# Side-chain changes in a minibinder against KorC

The target was the bacterial KorC transcriptional regulator protein.

Target sequence: MEENKSYPPTIRPECFLSYGAGWVRPTPQEIRSLLGIVGLNGSQVASLTGVKDSRQVRRWIGGDALISFAAWAILVDYAGFGKIWAV

Starting binder sequence: SELERLARRFWNAYREHLKKIAGKLSEKEIKKFVEKAVKENAKELAGLTEVAKFIKIYQSVVKLIKKANQ

Structure prediction before any mutation:
Amino acid sequence: MEENKSYPPTIRPECFLSYGAGWVRPTPQEIRSLLGIVGLNGSQVASLTGVKDSRQVRRWIGGDALISFAAWAILVDYAGFGKIWAV
Amino acid sequence: SELERLARRFWNAYREHLKKIAGKLSEKEIKKFVEKAVKENAKELAGLTEVAKFIKIYQSVVKLIKKANQ
Repeated sequence: MEENKSYPPTIRPECFLSYGAGWVRPTPQEIRSLLGIVGLNGSQVASLTGVKDSRQVRRWIGGDALISFAAWAILVDYAGFGKIWAV
Repeated sequence: SELERLARRFWNAYREHLKKIAGKLSEKEIKKFVEKAVKENAKELAGLTEVAKFIKIYQSVVKLIKKANQ
């Protein structure tokens, strides 16, 4: 049984910090976990996050490209976890 | 109270992680930061899912920890 039932079990809490507060870039596995919660296909994810197409999304989950803070933050908010960006 | 129970659930879920980033702070001091974070954000926390509440509380606690370790 997960001790933190309210967090996705495979996403480190530092991935939810704002950029300036020490945001840690999620691993491909953590990105896959969040995308599973979001429930969109690759094209929808690309449209939501403002990247070119689903190929870029596949590169994130395959480890061939690094996800930006902005793209990640949009996905977090869409998942219902709230806005993680802050000034 | 509801806020006290929320703080306890958050602490139980995050205590090992918070100890790792505590710097010079004691466990007691970090627990007080958790209580403070919950109280300071009470209005915003209302109506959020548990995951969103925990994320908000965590952000607030980390800010307090960093300020205290400056």

Every structure and every effect on binding described here was predicted by computation, and none was measured.

## Trial 1: Y14G

Y14G, in helix 1 of the binder, reduced predicted binding relative to the starting design. The tyrosine had rested against target Y7 and P13, and with glycine in its place the binder could not be positioned reliably. Glycine removes the whole side chain and also tends to loosen a helix, so either effect could have contributed. The change was dropped.

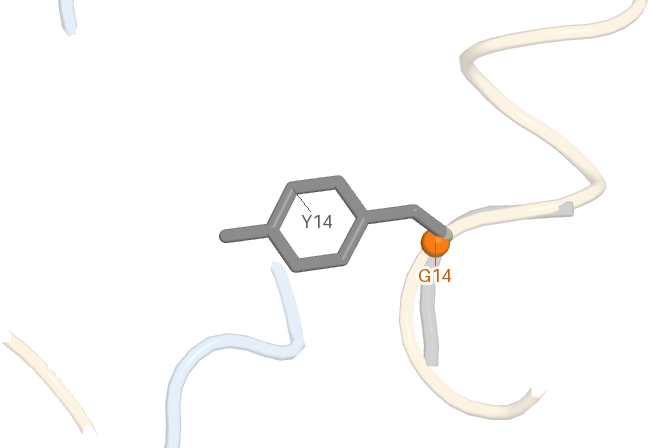
Y14G with the old binder laid onto the new pose, the old side chain gray and the new residue orange; target residues are blue in close-ups, but none is near enough to draw here. Here and below, any dashes link polar atoms that lie close in one sampled model; only those that persist from model to model count as bonds in the text.

## Trial 2: Q59S

Predicted binding was reduced by Q59S, in binder helix 3. The glutamine had formed a hydrogen bond to the backbone of target F16, whereas the serine variant had no dependable placement. Serine can also form hydrogen bonds, but it was probably too short to span the same gap. The starting design was retained.

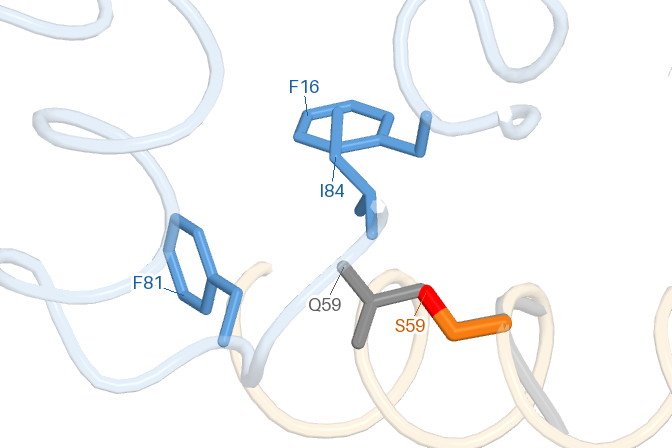
Q59S with target F16, F81 and I84, the old binder overlaid on the new pose.

## Trial 3: Y14I

With Y14I in helix 1, predicted binding was reduced, and the change was set aside. The tyrosine's contacts with target Y7 and P13 gave way to an uncertain complex. Isoleucine is hydrophobic, but its branched shape may be a poor substitute for a flat ring beside a proline and another aromatic residue.

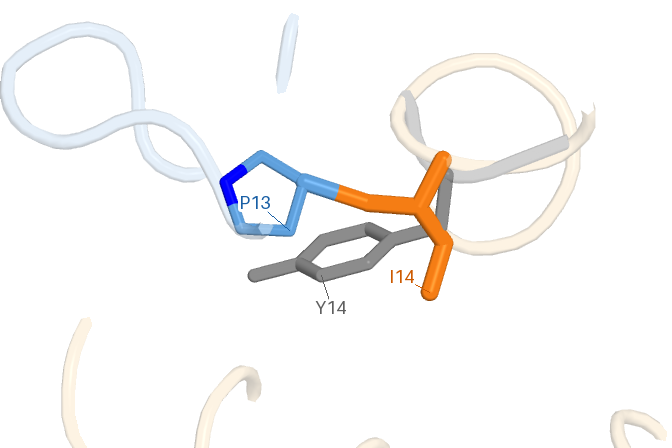
Y14I beside target P13, with the old binder superimposed on the new pose.

## Trial 4: Y14F

Y14F left predicted binding essentially unchanged. The binder shifted on the target, and the phenylalanine made no consistent contact in place of those with target Y7 and P13. Alongside the glycine and isoleucine results, this suggested that an aromatic ring mattered more here than the hydroxyl, although the contacts did not explain why. The starting sequence remained the best design so far.

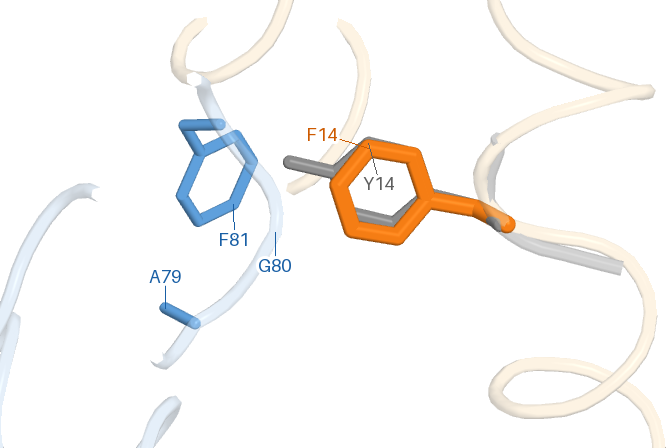
Y14F with target A79, G80 and F81, the old binder laid onto the new pose.

## Trial 5: I55S

The helix 3 change I55S greatly reduced predicted binding. Isoleucine had packed against target F16 and F81, and no trustworthy arrangement emerged with serine. A small polar side chain would be expected to leave these two nonpolar rings poorly covered. Binder I55 was kept.

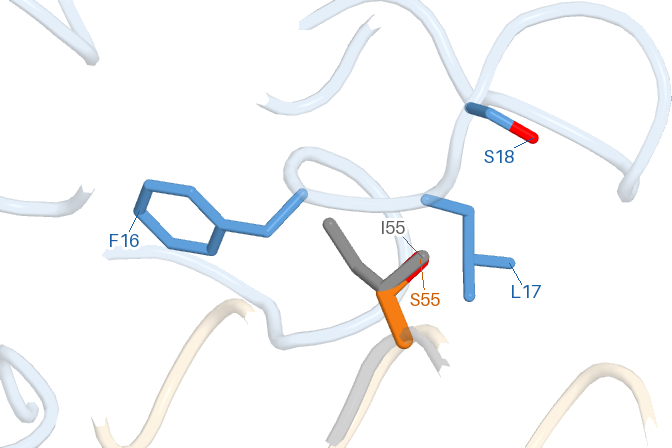
I55S with target F16, L17 and S18, the old binder overlaid on the new pose.

## Trial 6: E50K

Reversing a charge in helix 3 with E50K reduced predicted binding. The glutamate had lain against target S6, while the lysine variant could not be placed with confidence. Repulsion from nearby target K5 was one possible cause, though the S6 contact alone did not account for the result. The change was not carried forward.

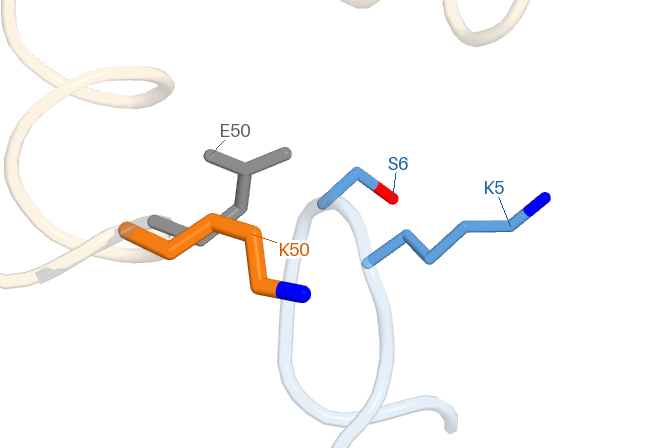
E50K near target K5 and S6.

## Trial 7: Y58H

For Y58H, in helix 3, the outcome was reduced predicted binding. Tyrosine had covered target P13 and L17, and with histidine the binder's position became uncertain. The smaller, more polar ring was probably a poorer partner for those two hydrocarbon side chains. The change was discarded.

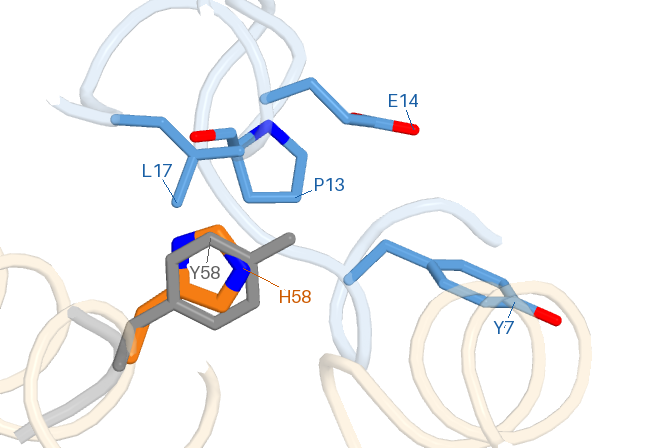
Y58H with target Y7, P13, E14 and L17.

## Trial 8: V62L

V62L, one turn further along helix 3, reduced predicted binding. Valine had touched target L17, but the leucine variant gave no reliable complex to inspect. Both residues are hydrophobic, so the extra length or different branching of leucine may have fitted badly. The starting design was again retained.

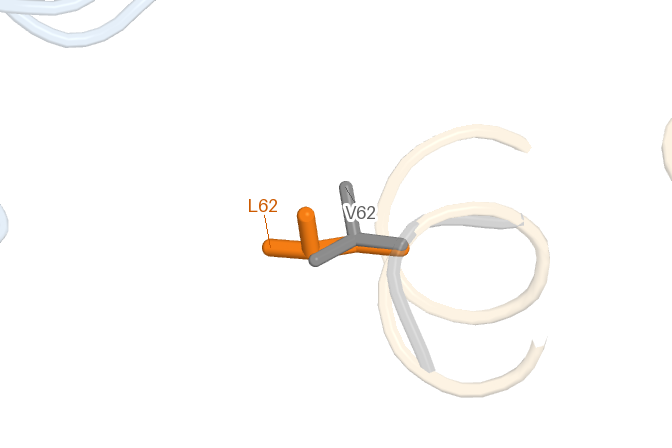
V62L with the old binder laid onto the new pose and no target residue near enough to draw.

## Trial 9: F54W

Predicted binding was reduced when F54W was made in helix 3. Phenylalanine had sat against target S6 and Y7, and the tryptophan variant's placement was doubtful. The larger ring system may have been hard to accommodate beside this stretch near the target's N-terminus. Binder F54 stayed.

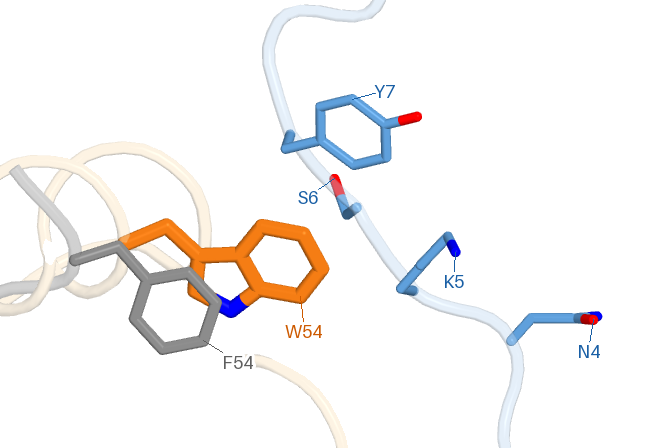
F54W alongside target N4, K5, S6 and Y7.

## Trial 10: I21K

I21K, in helix 1, improved predicted binding. Isoleucine had made no lasting contact with the target, whereas lysine lay against target E14. Binder Y58 also gained packing and a hydrogen bond with that glutamate. A long, positively charged side chain plausibly suited the acidic neighbor, although the modelled lysine contact was one of packing and did not establish a salt bridge. The I21K variant became the best design so far.

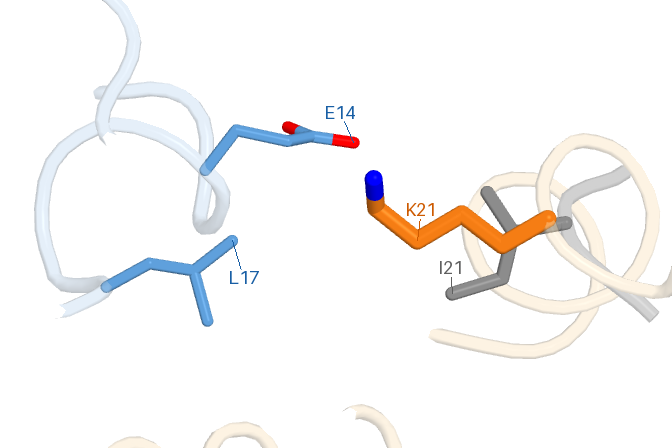
I21K with target E14 and L17.

## Trial 11: Y58F

Adding Y58F to the I21K design greatly improved predicted binding. Phenylalanine kept the tyrosine's packing against target P13, E14 and L17 while giving up the hydrogen bond to E14. Further along helix 3, binder K66 gained packing against target A21.

The site appeared to prefer a wholly nonpolar ring, which also fitted the histidine result. Burying a hydroxyl means stripping water from it, and a hydrogen bond at the interface does not always repay that cost. I21K/Y58F was carried forward as the best design so far.

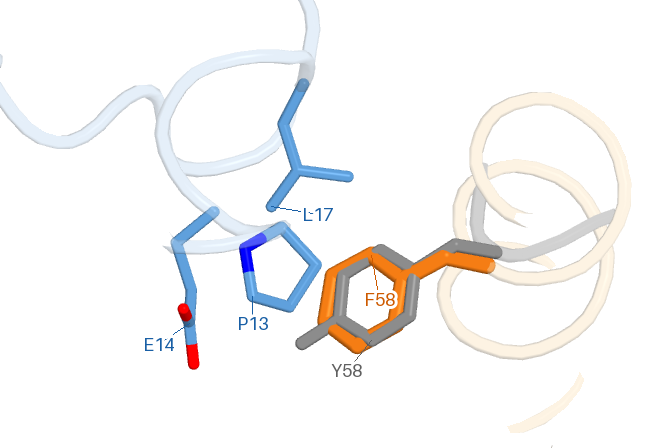
Y58F with target P13, E14 and L17.

## Trial 12: E50D

After E50D, predicted binding was about the same as for I21K/Y58F. In that design, binder E50 no longer had a regular partner on the target. Aspartate restored contact with target S6, and binder A52 regained contact with target F81, without a clear benefit. Together with the earlier lysine result, this hinted that charge mattered more than length here, though the two changes were made in different backgrounds. Binder E50 was kept.

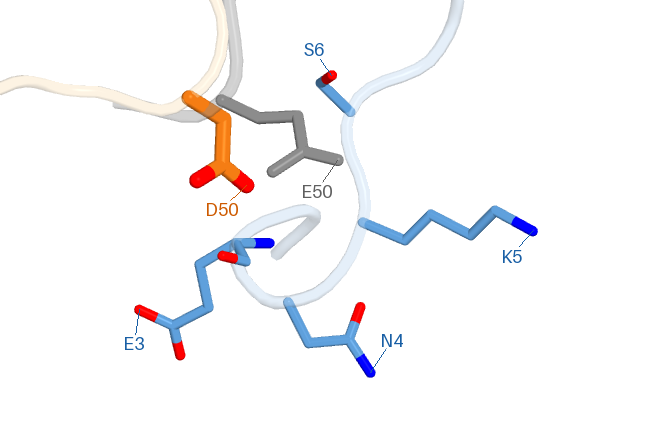
E50D near target E3, N4, K5 and S6.

## Trial 13: F58E

F58E sharply reduced predicted binding. The ring that had covered target P13, E14 and L17 was gone, and the binder had no convincing placement. Glutamate probably carried two penalties, removing nonpolar surface and bringing a negative charge toward target E14. The best design so far was still I21K/Y58F.

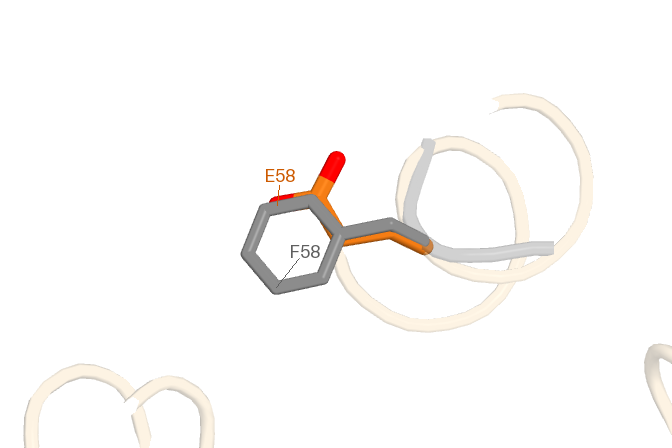
F58E with the old binder overlaid on the new pose and no target residue within drawing range.

## Trial 14: I55T

With I55T, predicted binding was greatly reduced. Isoleucine had still been in contact with target F16 and F81, and the threonine complex was too uncertain to assign contacts. Threonine branches at the same carbon as isoleucine but is smaller and carries a hydroxyl. As with serine, the likely problem was too little hydrophobic bulk against the two rings. The change was dropped.

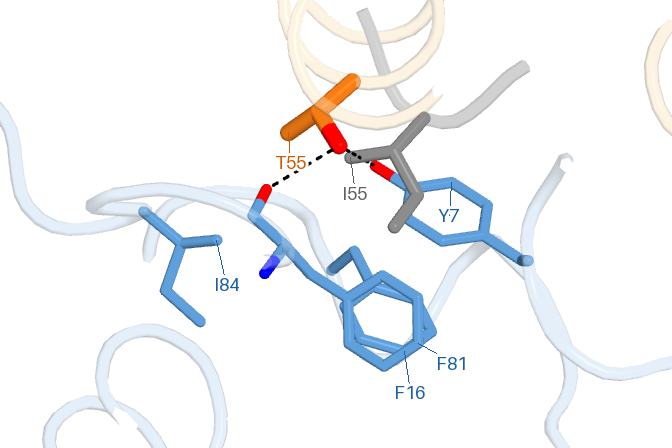
I55T with target Y7, F16, F81 and I84.

## Trial 15: V51Y

Predicted binding was improved by V51Y, in helix 3. Valine had touched only target F81 in the best design so far. Tyrosine kept that contact, reached target P9 and formed a hydrogen bond to the backbone of target I11, both in a loop. The binder also shifted, bringing its A52 against target F81 and its I55 against target P13. The longer side chain may have filled space that valine left open and helped reseat the helix. I21K/V51Y/Y58F became the best design so far.

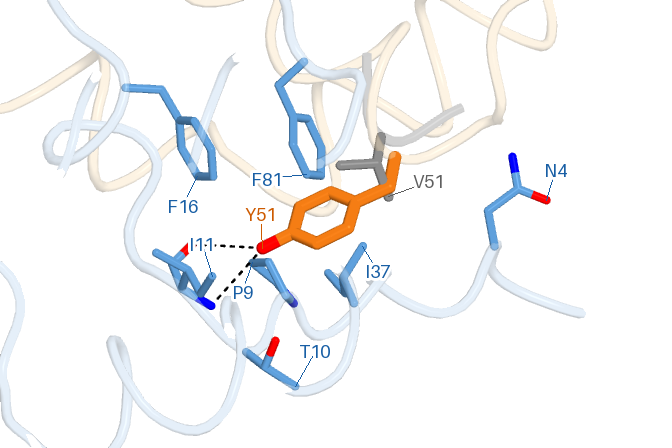
V51Y among target P9, T10, I11, F16, I37 and F81.

## Trial 16: Y51L

Y51L left predicted binding roughly unchanged. Leucine still met target F81 but lost the contact with target P9 and the hydrogen bond to target I11, and binder I55 no longer touched target P13. Those interactions therefore seemed dispensable, and the contacts did not explain why leucine did as well. Having more bulk than valine may have been the useful property the two residues shared. Binder Y51 was retained.

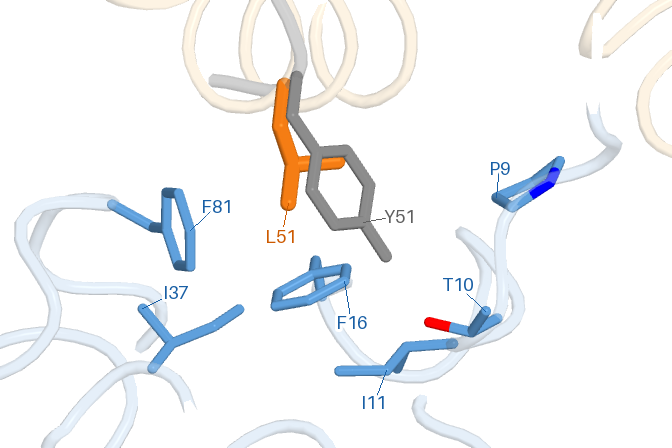
Y51L among target P9, T10, I11, F16, I37 and F81.

## The overall best design

The best design was I21K/V51Y/Y58F. Its predicted binding was greatly improved over the start, and its interface was modelled with confidence.

Final binder sequence: SELERLARRFWNAYREHLKKKAGKLSEKEIKKFVEKAVKENAKELAGLTEYAKFIKIFQSVVKLIKKANQ

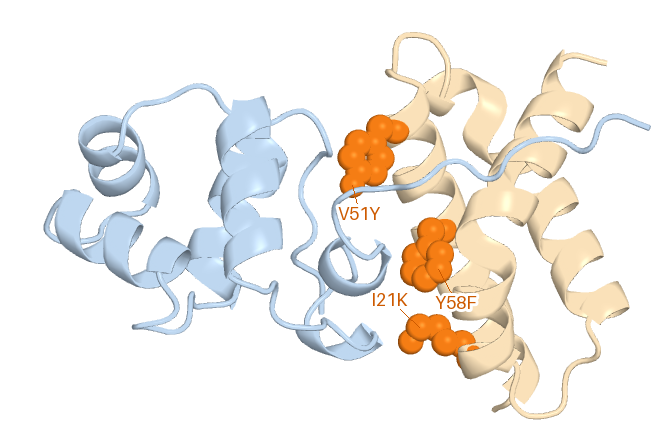
The whole final complex, with the target pale blue, the binder pale orange and the side chains that differ from the start as orange spheres.

## What KorC wants from a binder

The predictions favored a largely hydrophobic face on binder helix 3, laid across target P13, F16, L17 and F81. Binder positions 55 and 58 showed the largest effects. Position 55 called for hydrophobic bulk, supplied by isoleucine against target P13, F16 and F81. Position 58 did best with a nonpolar ring over target P13, E14 and L17, where phenylalanine outdid a hydrogen-bonded tyrosine.

Around this core, the predictions favored tyrosine or leucine at binder position 51, beside target F81. They also preferred glutamine at 59, long enough to reach the backbone of target F16, and a compact valine at 62 against target L17. On helix 1, they favored an aromatic residue at 14 and lysine at 21, next to target E14. Binder H17 touched target P13 and hydrogen-bonded to E14, and binder A52 touched target F81, but neither position was varied.

The changes most strongly disfavored were small polar residues at binder position 55 and glutamate at 58. The predictions also argued against removing the ring at 14, placing lysine at 50 or histidine at 58, shortening 59, and enlarging 54 or 62.